Engineer: The starting design is a 63-residue minibinder against a sensor histidine kinase from Clostridium cochlearium.

Target, possibly a single domain: MEEDVRVDFLQKSEFQLNRMEWLIINLLKIARLEAQAINFQKKSILGINCIQKALISLKFKSDEKHQKIVVSGNLDNVYFYVDEQWTIEAILNIIKNCIEHTKEGGEIKVHISETPLFSRILIEDNGEGIDKKDLPHIFERFYKGSNSVNAESVGIGLALTKVIIERQGGTILVNSKKGKGSKFTITFLKGII

Starting binder: MVKIKDGVVEIEDDDGDKAYMHLPSSEIIEKLAKKLGLSSSEFVRVLIEEMVDIFKKKNKIKQ

The predicted pose of the binder on its target:
Amino acid sequence: MEEDVRVDFLQKSEFQLNRMEWLIINLLKIARLEAQAINFQKKSILGINCIQKALISLKFKSDEKHQKIVVSGNLDNVYFYVDEQWTIEAILNIIKNCIEHTKEGGEIKVHISETPLFSRILIEDNGEGIDKKDLPHIFERFYKGSNSVNAESVGIGLALTKVIIERQGGTILVNSKKGKGSKFTITFLKGII
Amino acid sequence: MVKIKDGVVEIEDDDGDKAYMHLPSSEIIEKLAKKLGLSSSEFVRVLIEEMVDIFKKKNKIKQ
């Protein structure tokens, strides 16, 4: 009993320290990006490689919830004109959000496509969805929606994502229905030769 | 229907479903528009039309 209480306290303390570290790191990233202290190095990058690199660090998290992540679309032929490392971070933060807001055994879909002018990433979950009143605000720093059950720093990861995408001239669109899941659509202008 | 406020574009389909699109800063829009030989307003229209087409196709899957 006393040993179990001691172990539980240490585990909860470690969790809070890791959360604080994560918050500080991501706040510093946002501050540097907004101050234009970071120079983006855009290159033509095969889109599936960005998705796969983002998914590597998330596999453990999705496996713990028995979630299925499906990647589809034009996997061999669509290139993103982006800074690779920052874009992997943006994609990672969106998929992490989907995992956190999708129930056990749920599904996350990532679809890569293109138009003549844009490359596209669609990231969709079948999770709890986002209330209409919260939907315009989900990219604001520290915004907590009407459902804050999943409290692990959601409000900062999406804010960083927005800054990364917008700094590269990309756009992000969100649509969702409560109880139906969420869809994030990202476009990047194709490289100009 | 399309409404724009503070760099956020609200897109509404015929069923009343809404999507929210976030635009780059006007500085970035101006820089990219210049590279494309477009005015900033022309480039914003291109960005919005792209997302409107994506959102409309999603909602018309069953047609």

How does it sit?

Analyst: Every structure and outcome here is computed, not measured. The binder's third strand pairs with a target strand, Tyr20 and His22 making backbone hydrogen bonds to target Val174 and Ile172. Its second helix covers the target's sheet around Phe118, Arg120 and Leu173, while its first lies by target Arg167 and Gly169.

Engineer: How does leucine 47 to alanine change predicted affinity?

Analyst: It probably lowers it. In the second helix, Leu47 rests against target Phe118 and Thr171. Alanine only grazes Phe118, likely leaving that patch poorly covered.

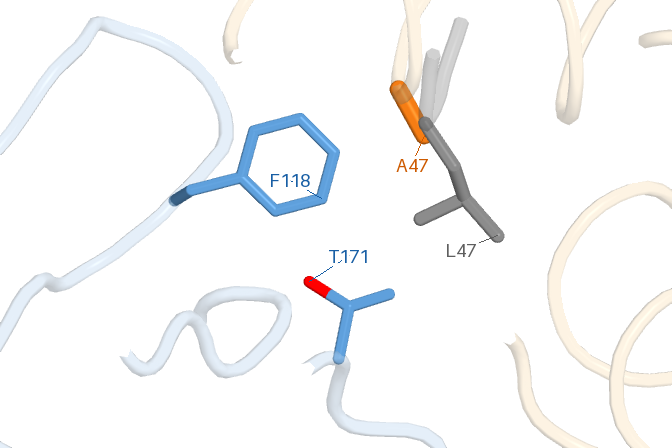
Leucine 47 to alanine beside target Phe118 and Thr171, with the old side chain gray, the new one orange and target residues blue. In every panel, a dashed line is a polar contact in that particular model; the text follows the consensus of the predictions, so the two can differ.

Engineer: Is the mutant with tyrosine 20 to threonine and lysine 58 to asparagine predicted to bind more strongly than the running best?

Analyst: No, far more weakly. Tyr20 lies against target Leu135 and Pro136, and Lys58 against target Lys183. The mutant has no reliable placement. Losing the ring may matter, but the edits can't be separated.

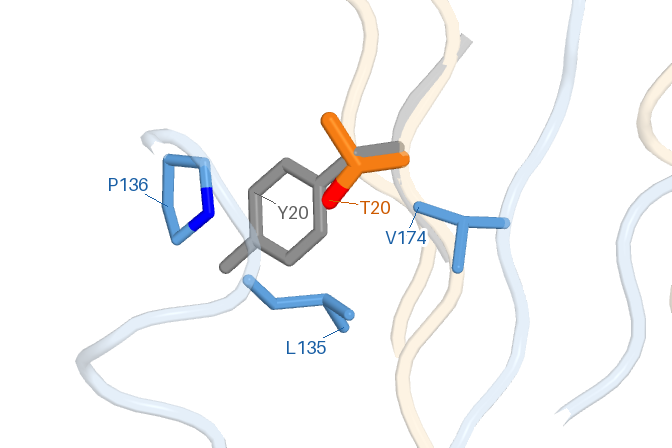
Tyrosine 20 to threonine, with target Leu135, Pro136 and Val174.

Engineer: Say whether isoleucine 28 to leucine raises predicted binding.

Analyst: It doesn't; it lowers it. Leucine keeps this first-helix position's contact with target Arg167 and adds Gly169, so the contacts don't explain the drop.

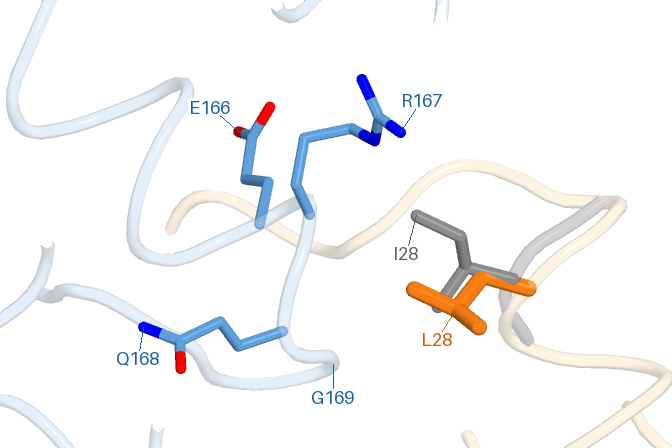
Isoleucine 28 to leucine, with target Glu166, Arg167 and Gly169.

Engineer: Is histidine 22 to tyrosine predicted to be beneficial, detrimental or neutral?

Analyst: Beneficial. Tyrosine keeps the strand pairing and histidine's contacts with target Phe139, Lys162 and Ile172. It adds a hydrogen bond to the backbone of target Pro136, plausibly thanks to its longer reach and hydroxyl tip. Binder Leu32 also gains target Leu189. This becomes the running best.

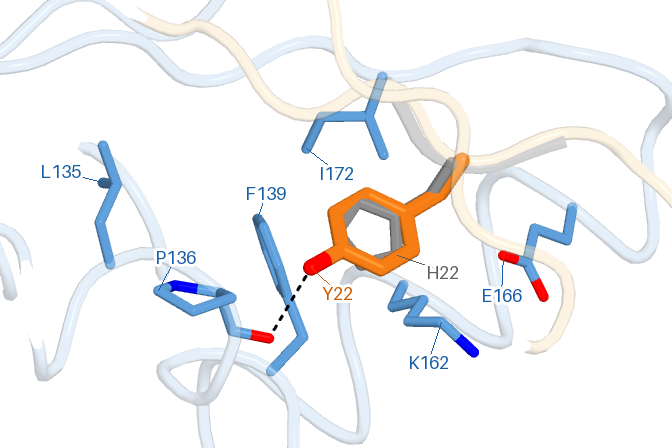
Histidine 22 to tyrosine, with target Pro136, Phe139, Lys162 and Ile172.

Engineer: Rate methionine 51 to alanine with isoleucine 54 to leucine as positive, negative or null for predicted affinity.

Analyst: Positive, most likely. Met51 spreads over target Thr171, Ile172, Leu173, Thr185 and Thr187; alanine keeps only Leu173. Leu54 retains target Arg120 and trades Thr185 for Leu173, which binder Ala19 lets go. The helix may settle better with less bulk, though neither edit can take the credit alone. Both carry forward.

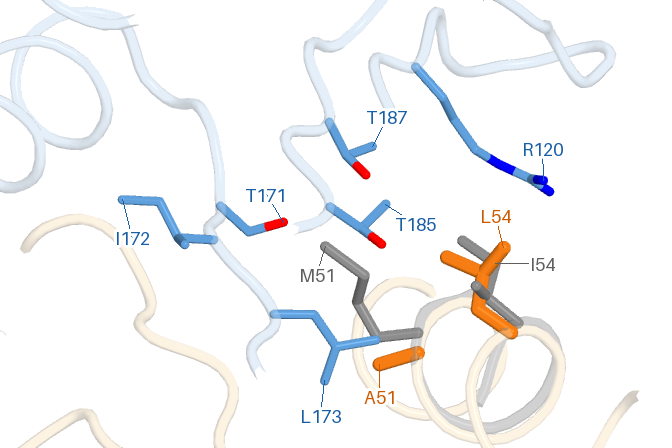
Methionine 51 to alanine and isoleucine 54 to leucine, with target Arg120, Thr171, Leu173 and Thr185.

Engineer: What do lysine 18 to proline and isoleucine 28 to asparagine do to predicted affinity?

Analyst: They probably leave it about unchanged. Lys18 only brushes the target, whereas proline meets target Lys132. Asn28 replaces isoleucine's packing against target Arg167 with hydrogen bonds to the backbone there and at Glu166. Binder Leu36 loses target Ile193, so gains and losses may cancel. Neither edit is kept.

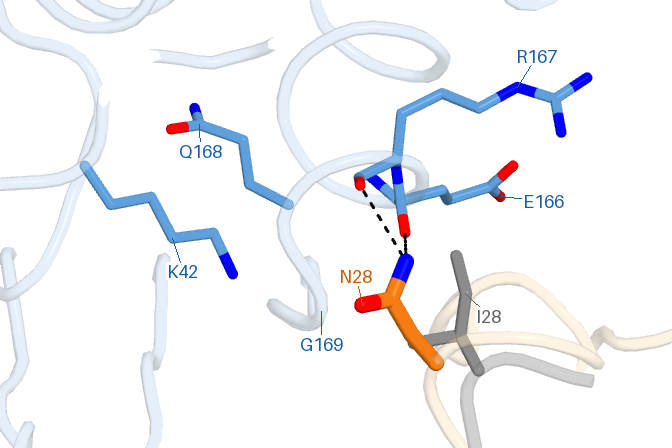
Isoleucine 28 to asparagine, with target Glu166, Arg167 and Gly169.

Engineer: Is the leucine 32 to glutamate mutant expected to be a stronger binder than the running best?

Analyst: No, weaker. From the first helix, Leu32 nestles against target Gly169 and Leu189. Glutamate only skims target Lys42 and Leu189. A charge seems a poor substitute for that nonpolar contact.

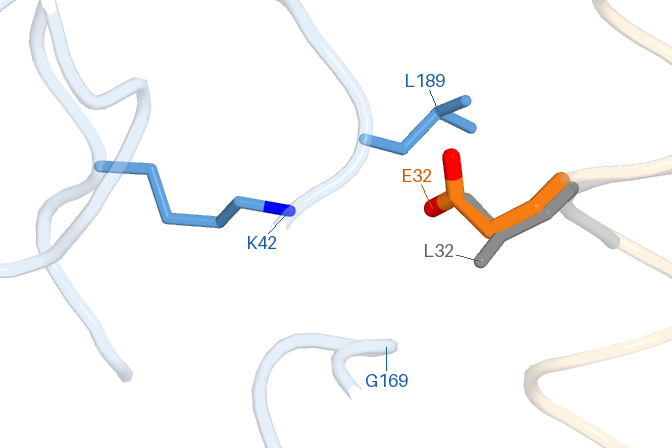
Leucine 32 to glutamate, with target Lys42, Gly169 and Leu189.

Engineer: Does alanine 51 to valine raise predicted binding?

Analyst: It doesn't; it lowers it. Both touch target Leu173, but with valine, binder Leu54 loses that residue, although binder Glu50 gains a hydrogen bond to target Thr115. The branched side chain may crowd the fit, and it is less at home in a helix. Alanine stays.

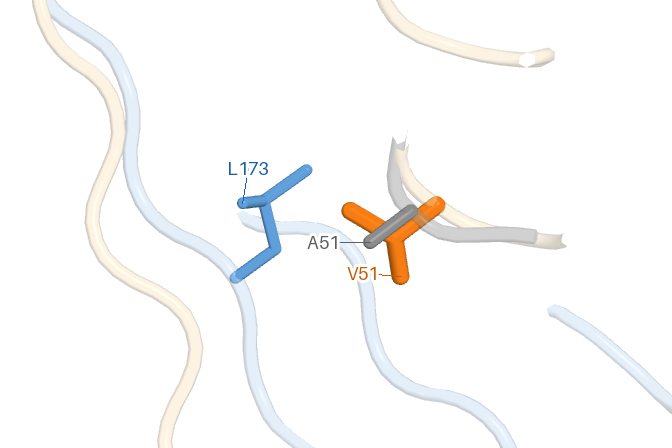
Alanine 51 to valine, with target Leu173.

Engineer: Which predicted label fits lysine 18 to tryptophan with phenylalanine 55 to lysine: beneficial, detrimental or neutral?

Analyst: Detrimental. Trp18 reaches target Lys132, but Lys55 scarcely meets target Asn175, where the phenylalanine ring rests. Binder Leu36 also loses target Ile193. Either edit could be responsible.

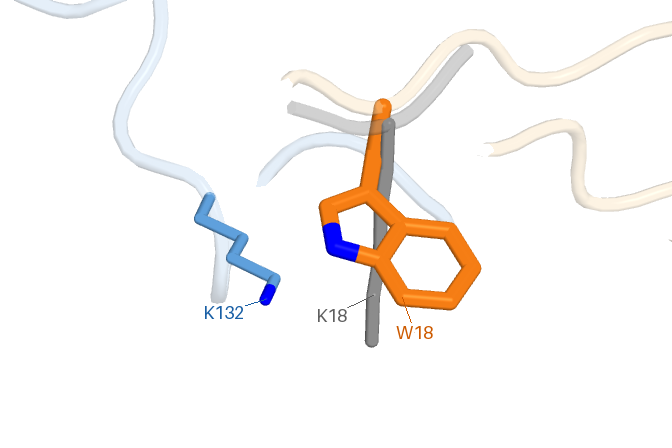
Lysine 18 to tryptophan, with target Lys132.

Engineer: Rate methionine 21 to phenylalanine as positive, negative or null for predicted affinity.

Analyst: Null, most likely. On the paired strand, methionine touches target Thr171 and Leu173, and phenylalanine adds Ile172. The site appears to tolerate a ring without rewarding it, so methionine stays.

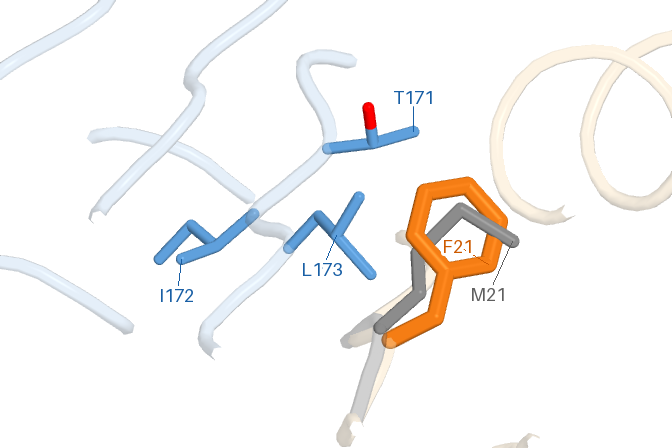
Methionine 21 to phenylalanine, with target Thr171, Ile172 and Leu173.

Engineer: How does glutamate 50 to lysine change predicted affinity?

Analyst: It probably lowers it sharply. Glu50 leans on target Phe118 and forms a salt bridge with target Arg120. With lysine, no dependable binding arrangement emerges, presumably because the charge reversal turns attraction into repulsion.

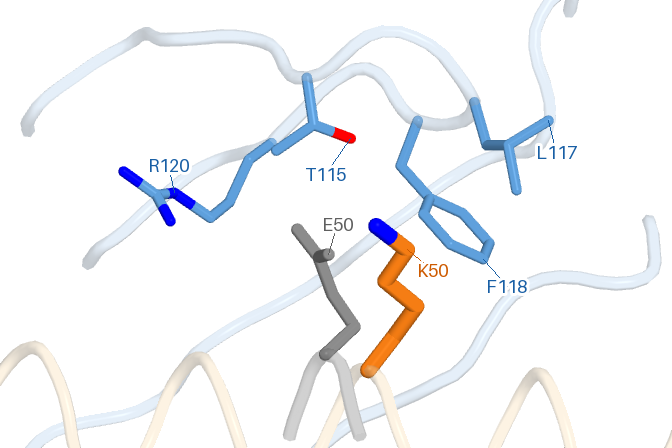
Glutamate 50 to lysine, with target Thr115, Phe118 and Arg120.

Engineer: Is the mutant with lysine 35 to arginine and phenylalanine 43 to histidine a stronger predicted binder than the running best?

Analyst: No, much weaker, and its placement is uncertain. Lys35 only grazes target Ile193, and Phe43 target Phe118, so those contacts explain little. Phe43 might support the binder's own core, but that is conjecture with both edits present.

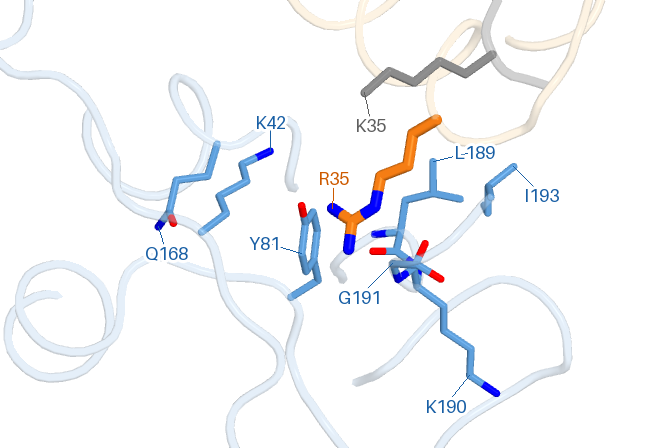
Lysine 35 to arginine, laid onto the earlier design's pose, with target Leu189, Lys190 and Ile193.

Engineer: Say whether tyrosine 22 to arginine raises predicted binding.

Analyst: It doesn't; it lowers it greatly. Arginine preserves the strand pairing and gains a salt bridge with target Glu166, but loses the hydrogen bond to target Pro136 and puts positive charge beside target Lys162. Binder Pro24, Leu36 and Leu54 lose contacts too. This site seems to prefer an uncharged ring.

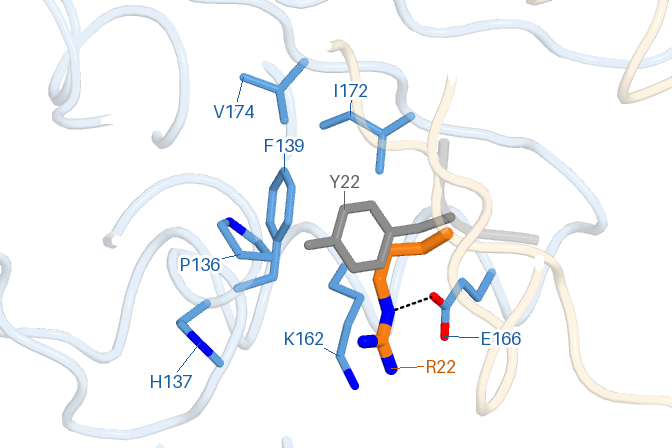
Tyrosine 22 to arginine, with target Pro136, Phe139, Lys162 and Glu166.

Engineer: Are aspartate 17 to threonine and asparagine 59 to lysine together predicted to be beneficial, detrimental or neutral?

Analyst: Detrimental. Asp17 forms a salt bridge with target Lys177, while Asn59 faintly touches target Leu122, Glu124 and Lys183. Neither replacement holds a lasting contact. The lost charge pair is a plausible cause, though it isn't isolated.

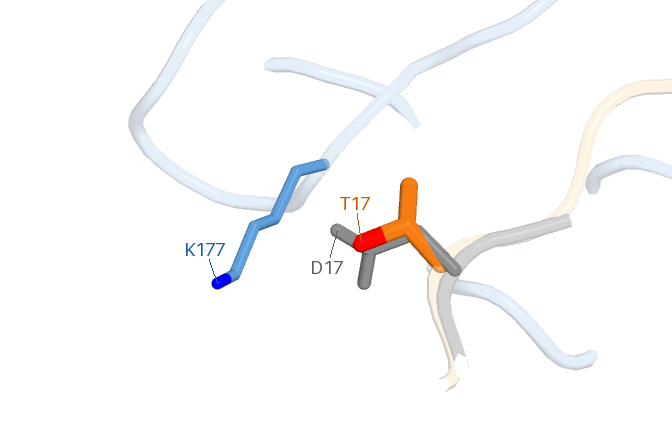
Aspartate 17 to threonine, with target Lys177.

Engineer: Rate leucine 23 to arginine with phenylalanine 55 to threonine as positive, negative or null for predicted affinity.

Analyst: Null, most likely. Loop position 23 only skims the target near Glu166 and Thr171 either way. Thr55 gives up target Asn175 and just brushes Leu173, while binder Asp53 gains a salt bridge with target Arg120, perhaps compensating. The running best stands.

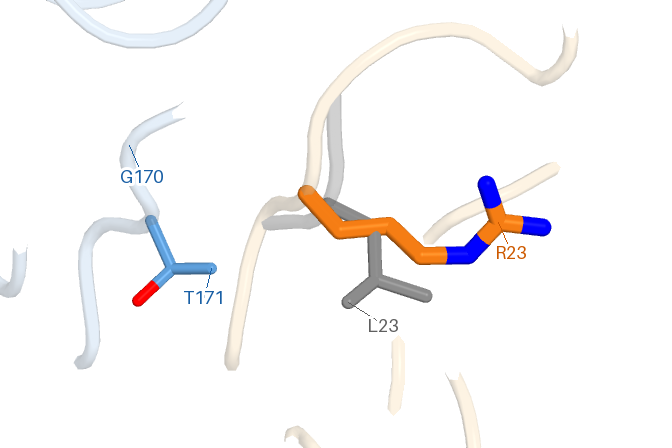
Leucine 23 to arginine, with target Gly170 and Thr171.

Engineer: How do methionine 21 to leucine and lysine 58 to phenylalanine change predicted affinity?

Analyst: They probably raise it. Leu21 keeps target Leu173 and drops Thr171. Lys58 has no stable contact in the running best, whereas Phe58 lies against target Lys183. A ring can cover lysine's hydrocarbon stem without repelling its charge, but the gain belongs to the pair. Both are kept.

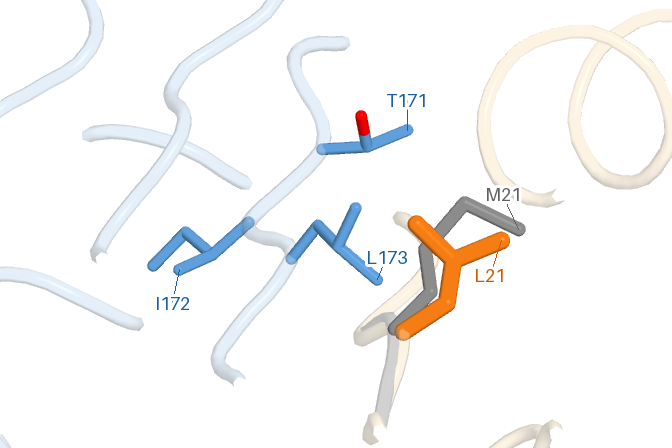
Methionine 21 to leucine, with target Thr171, Ile172 and Leu173.

Engineer: Which design is best overall?

Analyst: That last mutant, carrying Leu21, Tyr22, Ala51, Leu54 and Phe58. It is predicted to bind far better than the start, with a confidently modelled interface.

Final binder: MVKIKDGVVEIEDDDGDKAYLYLPSSEIIEKLAKKLGLSSSEFVRVLIEEAVDLFKKFNKIKQ

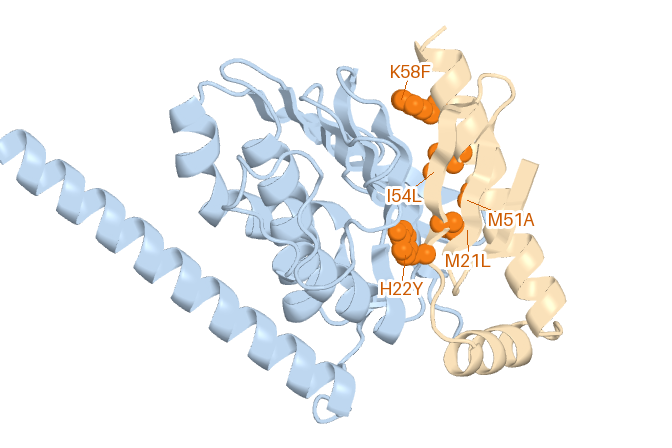
The final complex, target pale blue and binder pale orange, with side chains that differ from the start as orange spheres.

Engineer: What does this target want from a binder?

Analyst: The predictions favor a strand paired with target Ile172 and Val174, with tyrosine at binder position 22 reaching the backbone of target Pro136. They favor leucine at 47 against target Phe118, leucine at 32 against target Leu189, a small residue at 51 over target Leu173, and an acid at 50 facing target Arg120.

Evidence from paired edits is less certain, but supports keeping Tyr20 and Asp17 and choosing Leu21, Leu54 and Phe58. The predictions disfavor positive charge at 22 or 50, glutamate at 32, alanine at 47, valine at 51 and leucine at 28.